Editing a minibinder against acyl carrier protein

The target is acyl carrier protein from Pseudomonadota.

Target sequence: MNASDLDKVRGFVAGMLRDHDDHGAFSDSESLIKVGRLDSLSVVKLVTFLEGDFAVDFGEVEFDPQRLDSVNGIAAVIEEYRALH

Starting binder: MEDSEEDEAVLKAQYLAILRKVKDILEESEDSGEPIDDEELRDLVRELDEIYQAIVAVRKRRQD

Here is the predicted structure of the unmutated complex.
Amino acid sequence: MNASDLDKVRGFVAGMLRDHDDHGAFSDSESLIKVGRLDSLSVVKLVTFLEGDFAVDFGEVEFDPQRLDSVNGIAAVIEEYRALH
Amino acid sequence: MEDSEEDEAVLKAQYLAILRKVKDILEESEDSGEPIDDEELRDLVRELDEIYQAIVAVRKRRQD
């Protein structure tokens, strides 16, 4: 994944955290949903983001909400989809 | 007959189905300008959170 795409993912995550009034820093490997910084509504928004901005098709890539728990997990889903195409 | 892998797959499918319903509600409200039924949305999101925790629990039992 190129740096521009990774920055898009980080920016989207930061935006969701800001909407939850969370201005704390986060690393690419840090858990976001499991620890309660984001919730399942955030997962809905994240899936919409992946389908729209990265054309991810969850009929072709296994959907797993725990993979979407960190920037690295999100990036791995995008990379897995790209490997199929 | 069923094992934990089958249970996990069912849970993930249920999560995705409810997630798509929530997505449709949000998009319909945005497109129409009609307010969202807060009670229905809250109930669906709570269901998603419960299924998420069920997946976590199934995976914990498999990890050793």

None of these binders was made or assayed, so every structure and outcome is a computed prediction.

Trial 1. The edit is L48→V in binder helix 2, where leucine rests against target S40. It is predicted to weaken binding relative to the starting design, which remains the reference. Valine still reaches S40, but binder Y15 loses its hydrogen bond to that serine and binder D49 loses those involving backbone atoms. The shorter, β-branched side chain probably changes how the helices sit around S40.

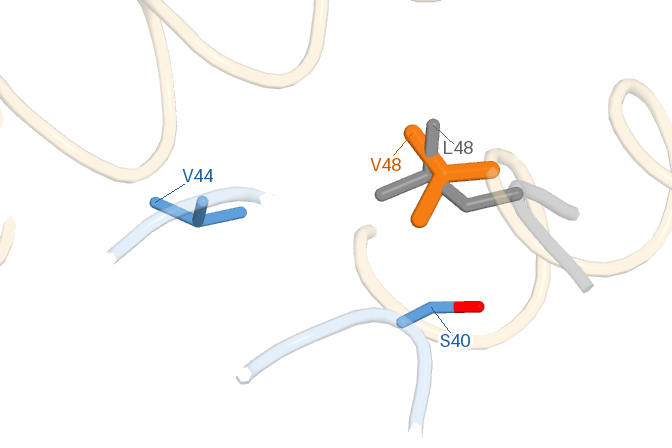
Binder L48→V beside target S40 and V44, with the old side chain in gray, the new one in orange and target residues in blue. Each close-up shows one of several predicted models, with close polar atoms joined by dashes; only those that persist from model to model count as bonds in the text.

Trial 2. V10→E changes a residue in binder helix 1 that has no lasting contact with the target. The edit is predicted to be harmless, and the reference stands. Glutamate also stays clear of the target. The hydrogen bond from the binder's D49 backbone to target S40 disappears without apparent cost.

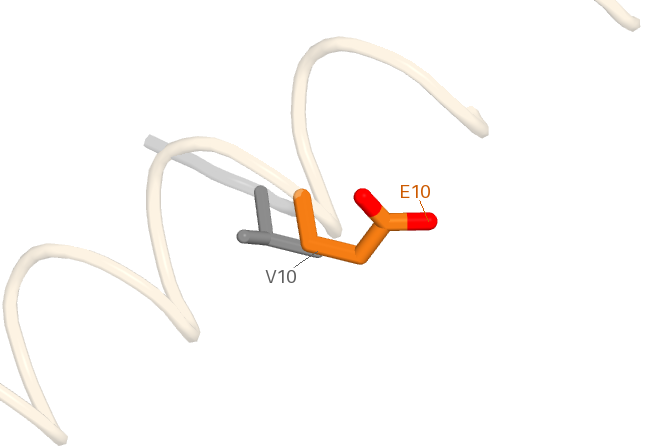
Binder V10→E, with no target residue near enough to draw.

Trial 3. L48→N, I55→V and R59→H all fall in binder helix 2. L48 touches target S40, I55 touches target P65, and R59 forms a salt bridge with target D64 while hydrogen-bonding to and lying against target Q66. The variant ranks far worse and is dropped. It cannot be placed on the target with confidence, so its contacts are unknown. Losing nonpolar bulk at two interface positions may contribute, but the edits cannot be judged separately.

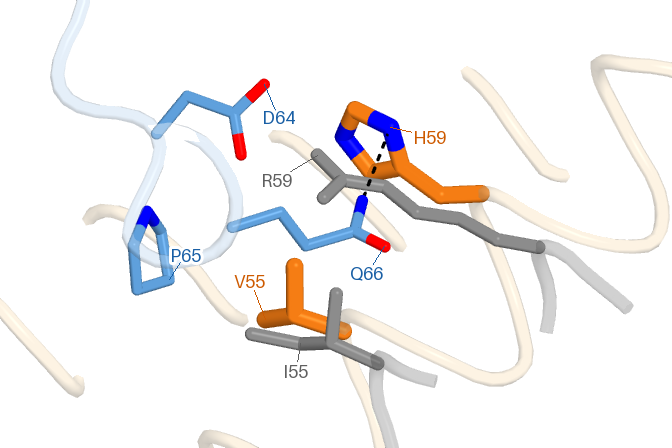
Binder R59→H and I55→V with target D64, P65 and Q66.

Trial 4. K12→N replaces a lysine in binder helix 1 that pairs with target E62 and lies against target D64. The edit is predicted to be tolerated, with no real gain, and is not kept. Asparagine only grazes target F63, D64 and P65. Binder I55 gains contact with target Q66, while binder L19 leaves target F63 and binder R59 loses its hydrogen bond to Q66. The salt bridge seems dispensable here, perhaps because water competes for it.

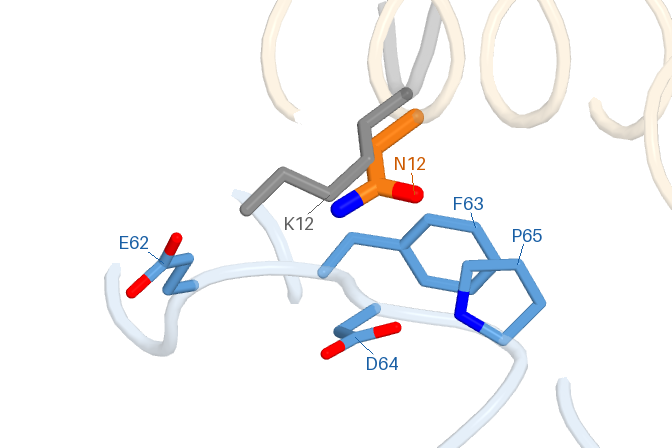
Binder K12→N with target E62, F63, D64 and P65.

Trial 5. D49→V replaces an aspartate in binder helix 2 that hydrogen-bonds to both the side chain and the backbone of target S40. The edit is predicted to be severely damaging and is discarded. Valine only brushes S40, binder Y15 loses its own bond to the serine, and binder Y52 parts from target I33. S40 lies at the start of a target helix, where a carboxylate can accept hydrogen bonds from exposed backbone NH groups. Valine cannot do this, which likely explains the loss.

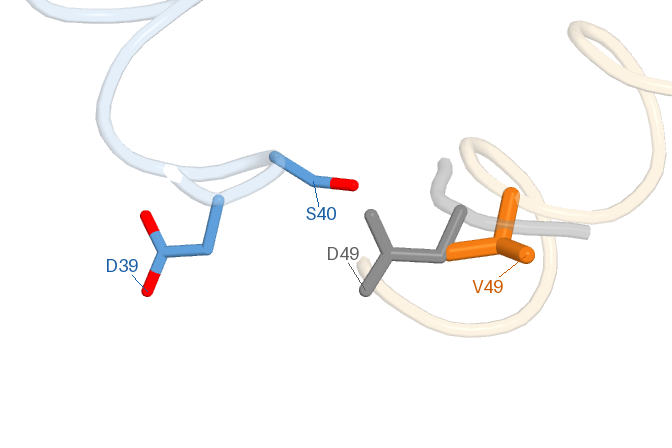
Binder D49→V with target D39 and S40.

Trial 6. K23→Q alters a lysine in binder helix 1 that leans on target T48 and forms a salt bridge with target E51. The edit is predicted to strengthen binding, and this variant becomes the reference. Glutamine hydrogen-bonds to both T48 and E51, although the binder's D49 backbone loses its bond to target S40. An amide can both donate and accept hydrogen bonds, which may suit this pair of neighbors better than a lone positive charge.

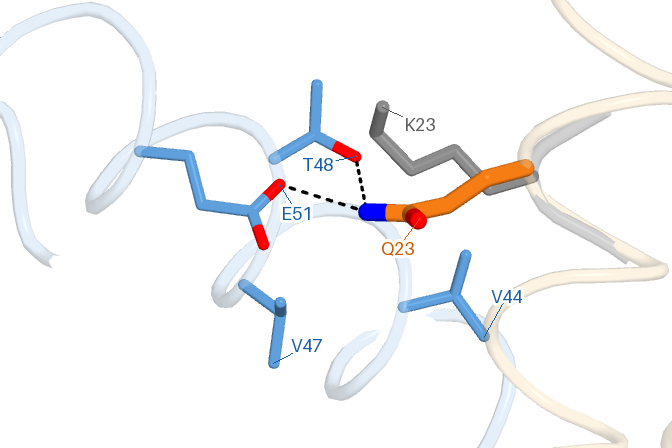
Binder K23→Q with target V44, V47, T48 and E51.

Trial 7. K60→E reverses a charge late in binder helix 2, where the lysine has no regular partner on the target. The variant ranks about level with the reference and is set aside. Glutamate comes just within reach of target K34, apparently too loosely for the opposite charges to matter.

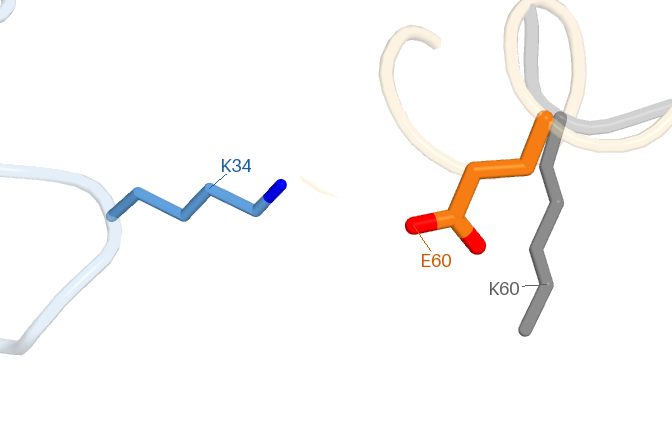
Binder K60→E with target K34.

Trial 8. This trial combines L19→E and R20→Q in binder helix 1 with Y52→F in helix 2. L19 nestles among target V43, V44, V47 and F63, R20 pairs with target E51, and Y52 lies against target I33, P65 and Q66. The set is computed to be highly unfavorable and is not carried forward. No reliable bound arrangement emerges. Burying a carboxylate in the hydrophobic patch around binder position 19 is a plausible cause, though the other edits may share the blame.

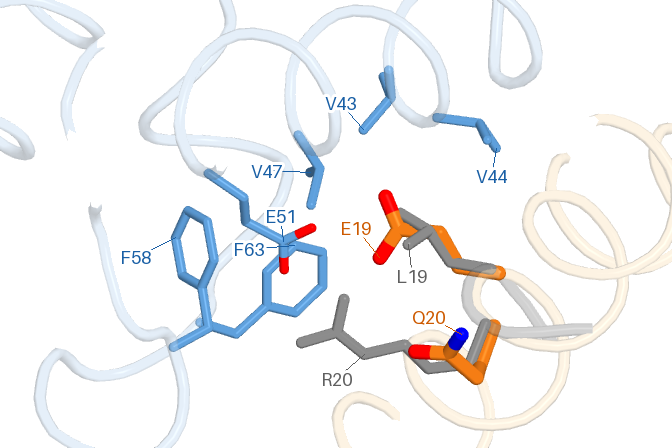
Binder L19→E and R20→Q, overlaid on the earlier design's pose, with target V43, V44, V47, E51, F58 and F63.

Trial 9. I25→L swaps one isomer for another at a site in binder helix 1 that does not engage the target. Predicted binding is essentially unchanged, and the reference keeps its isoleucine. Leucine makes no contact either. The bond from the binder's D49 backbone to target S40 returns without benefit, again suggesting that it matters little.

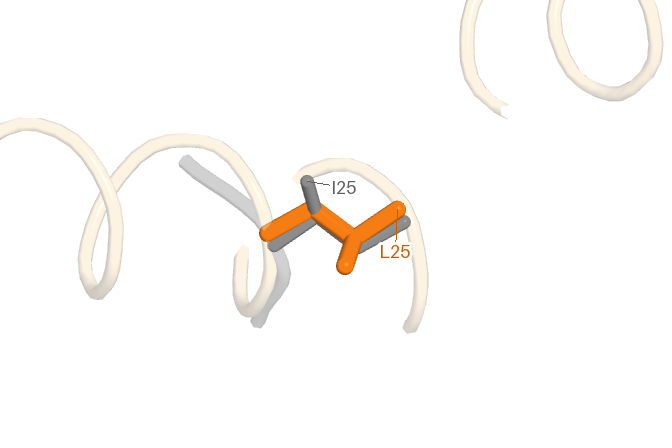
Binder I25→L, with no target residue in drawing range.

Trial 10. The edits are E2→P in the binder's N-terminal loop, S4→D in helix 1 and R59→S in helix 2. Only R59 meets the target, through its salt bridge with D64 and its hydrogen bond and packing with Q66. Together they are predicted to be advantageous, and all three enter the reference. P2 and D4 stay off the target, and S59 only skims target Q66. Binder K12 now pairs with target D64, and binder I55 gains contact with Q66. Removing the long arginine may let these neighbors settle in, or proline and aspartate may steady the start of helix 1. No single edit can take the credit.

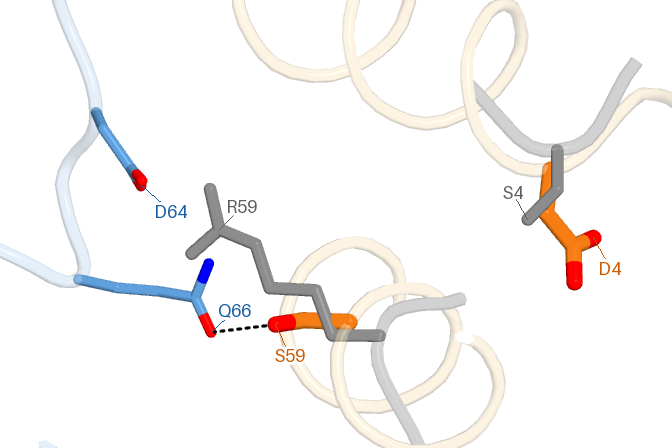
Binder R59→S and S4→D with target D64 and Q66.

Trial 11. V45→M lengthens a side chain in binder helix 2 that touches target L41. The result ranks much the same, so valine stays. Methionine reaches target S40 as well as L41, but binder Y15 loses its hydrogen bond to S40. The gain and the loss may cancel.

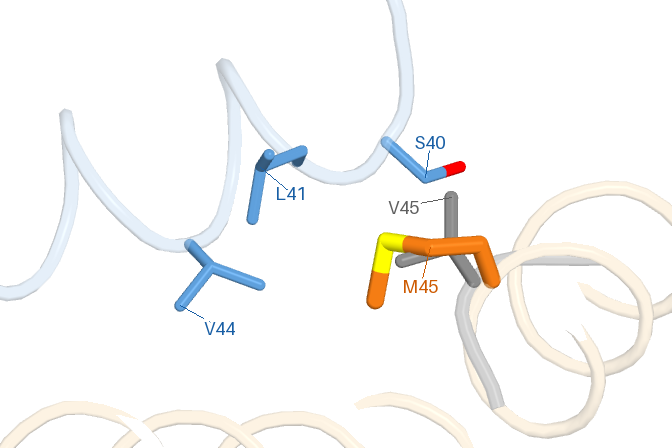
Binder V45→M with target S40, L41 and V44.

Trial 12. D64→Q changes the binder's own last residue, a loop position with no persistent target contact. The edit is predicted to be helpful and joins the reference. Glutamine does not touch the target either, so the contacts do not explain the gain. One possibility is that shedding a negative charge eases long-range repulsion from this acidic target.

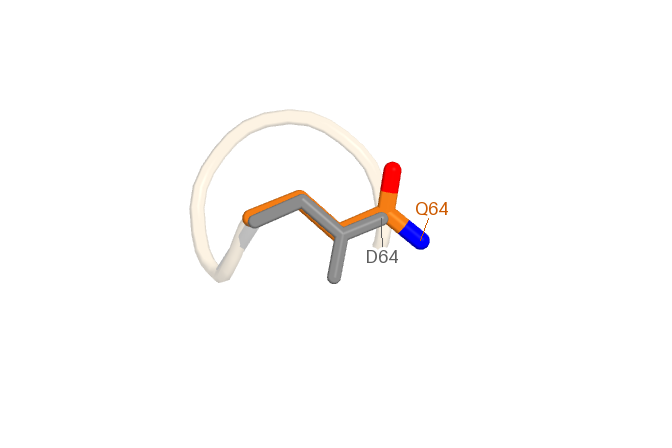
Binder D64→Q, with no target residue close enough to show.

Trial 13. V45→L returns to the binder valine that meets target L41. The edit is computed to be neutral and is not adopted. Leucine touches target S40 and L41, and its backbone hydrogen-bonds to S40. Meanwhile binder Y15 loses its bond to S40, binder D49 loses its bond to the S40 backbone, and binder L19 slips off target F63. As with methionine, extra bulk seems to trade some contacts for others.

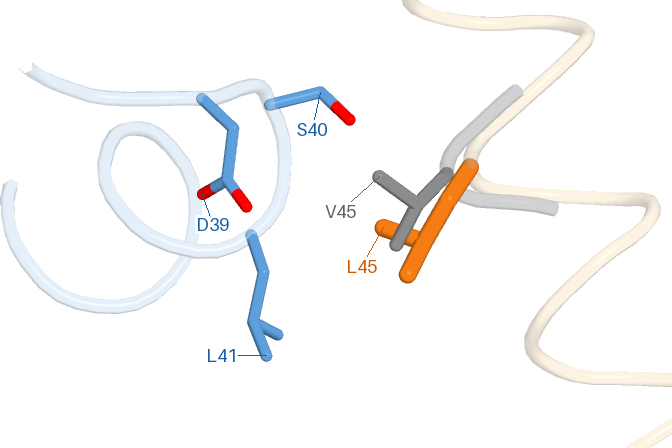
Binder V45→L with target D39, S40 and L41.

Trial 14. M1→S at the binder's N-terminus is combined with E8→D in helix 1 and Q63→A in helix 2. Of the old residues only E8 engages the target, hydrogen-bonding to Q66 while sitting near the like-charged D64. The combination is predicted to be tolerated, and the reference is unchanged. Binder S1 and A63 remain away from the target. D8 lacks the hydrogen bond and lies near target E62 instead, so one repulsion may simply replace another.

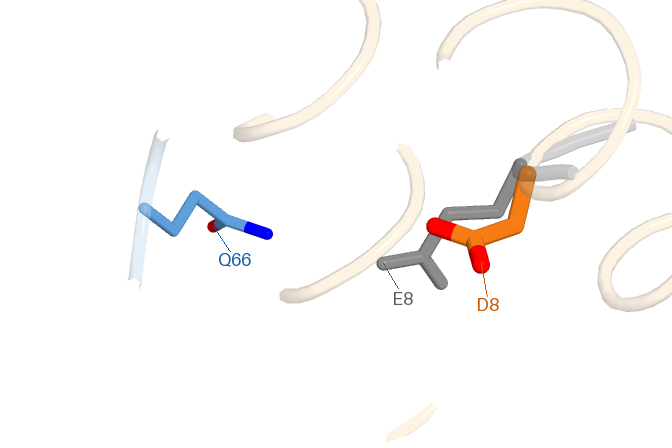
Binder E8→D with target Q66.

Trial 15. E8→K, K12→Q and V22→A all lie in binder helix 1. E8 bonds to target Q66 and sits near target D64, K12 forms salt bridges with target E62 and D64, and V22 touches target V44. The set is predicted to weaken binding greatly and is rejected. K8 pairs with D64, Q12 hydrogen-bonds to E62 and lies against target F63 and D64, and A22 still meets V44. Binder L19 loses contact with F63. These reasonable-looking contacts do not account for so large a drop. Thinner cover over V44 or the loss of K12's salt bridges could contribute, but neither is isolated.

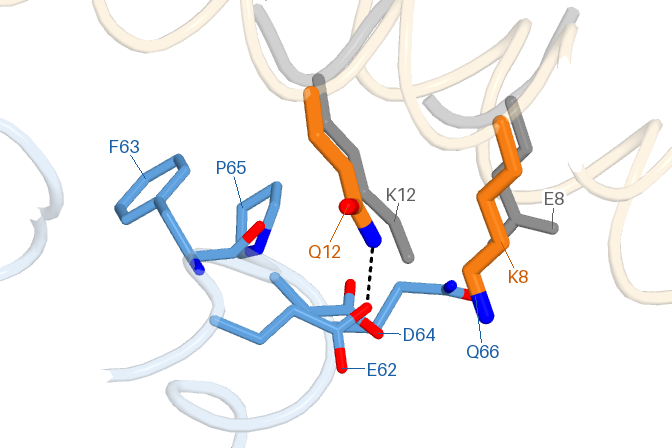
Binder K12→Q and E8→K with target E62, F63, D64, P65 and Q66.

Trial 16. The edits are Y15→K and L26→I in binder helix 1 and I55→H in helix 2. Y15 hydrogen-bonds to target S40 and covers target V43, F63 and P65. L26 is at the fringe of target L41 and V44, and I55 rests on target P65 and Q66. The variant is predicted to be very harmful, and the reference is retained. The modelled complex is too uncertain to give new contacts. Lysine and histidine probably suit this largely nonpolar surface poorly, though each edit's share is unknown.

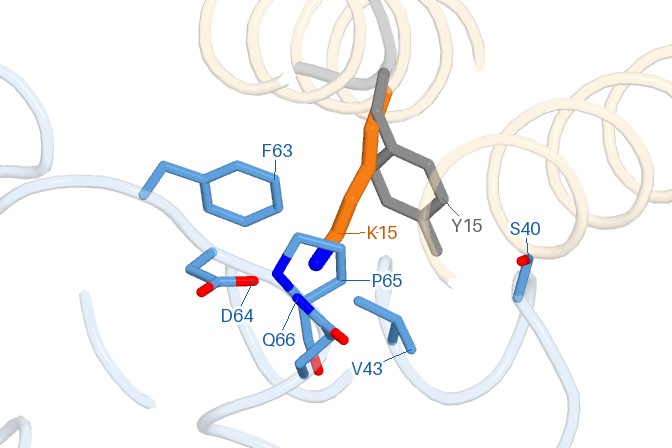
Binder Y15→K, overlaid on the earlier design's pose, with target S40, V43, F63, D64, P65 and Q66.

Trial 17. Q14→E adds a charge in binder helix 1, at a position that makes no stable contact with the target. It ranks neither better nor worse and is left out. Glutamate likewise finds no partner, and binder V56 loses a contact with target Q66 that appears to count for little.

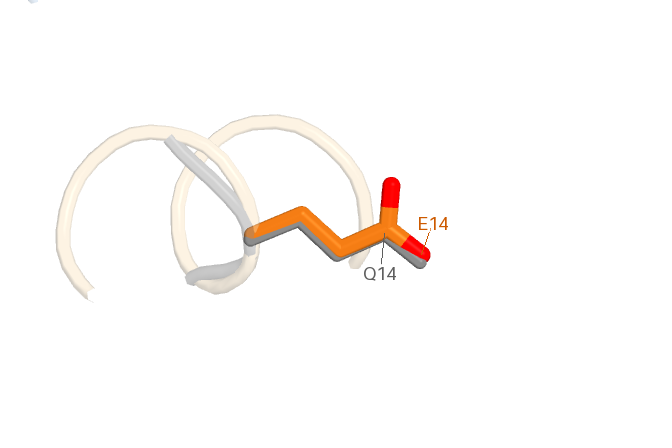
Binder Q14→E, with no target residue near enough to draw.

Trial 18. I18→V trims a side chain in binder helix 1 that is not in regular contact with the target. The edit is predicted to be harmless but brings no gain, so the reference holds. Valine stays off the target too. Binder E8 and Y15 lose their hydrogen bonds to target Q66 and S40, respectively, and binder L19 leaves target F63, suggesting some slack in these contacts.

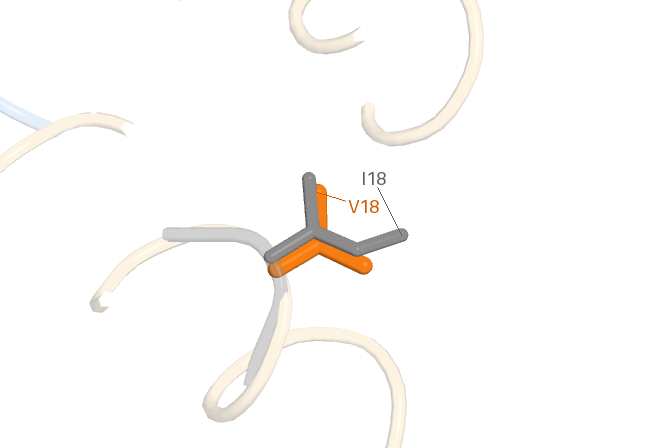
Binder I18→V, with no target residue in drawing range.

The best design overall is the reference set in trial 12, carrying E2→P, S4→D, K23→Q, R59→S and D64→Q. It ranks far better than the start, and its interface is predicted with confidence.

Final binder: MPDDEEDEAVLKAQYLAILRKVQDILEESEDSGEPIDDEELRDLVRELDEIYQAIVAVSKRRQQ

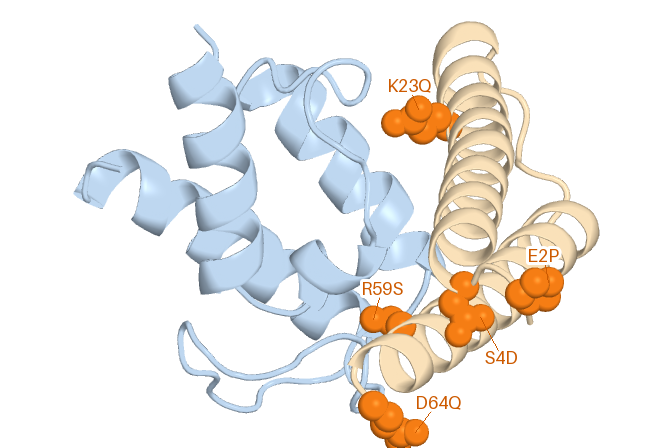
The whole final complex, with the target in pale blue, the binder in pale orange and the side chains that differ from the start as orange spheres.

The predictions favor a hydrophobic center with well-placed polar groups around it. On binder helix 1, Y15, L16, L19 and V22 cover the patch formed by target V43, V44, V47, F63 and P65. On helix 2, Y52, I55 and V56 cover the surface made by target I33, K34, P65 and Q66. Aromatic or aliphatic side chains appear to suit these sites, although edits there were only tried in combination.

At target S40, the predictions favor aspartate at binder position 49, with leucine rather than valine at 48. Binder position 45, facing target L41, accepts valine, leucine or methionine. Target T48 and E51 are better served by glutamine than lysine at binder position 23, with binder R20 alongside supplying a salt bridge. Near target E62, D64 and Q66, the best design uses lysine at binder position 12 and a small serine at 59, which hydrogen-bonds to Q66 in the final model. A neutral last residue is also preferred to aspartate.

The predictions argue against replacing the carboxylate at binder position 49 with a nonpolar group and, less directly, against putting charges at 15 or 19. They also caution against judging by salt bridges, since the binder can lose one and rank as well or better, or form a new one and rank far worse.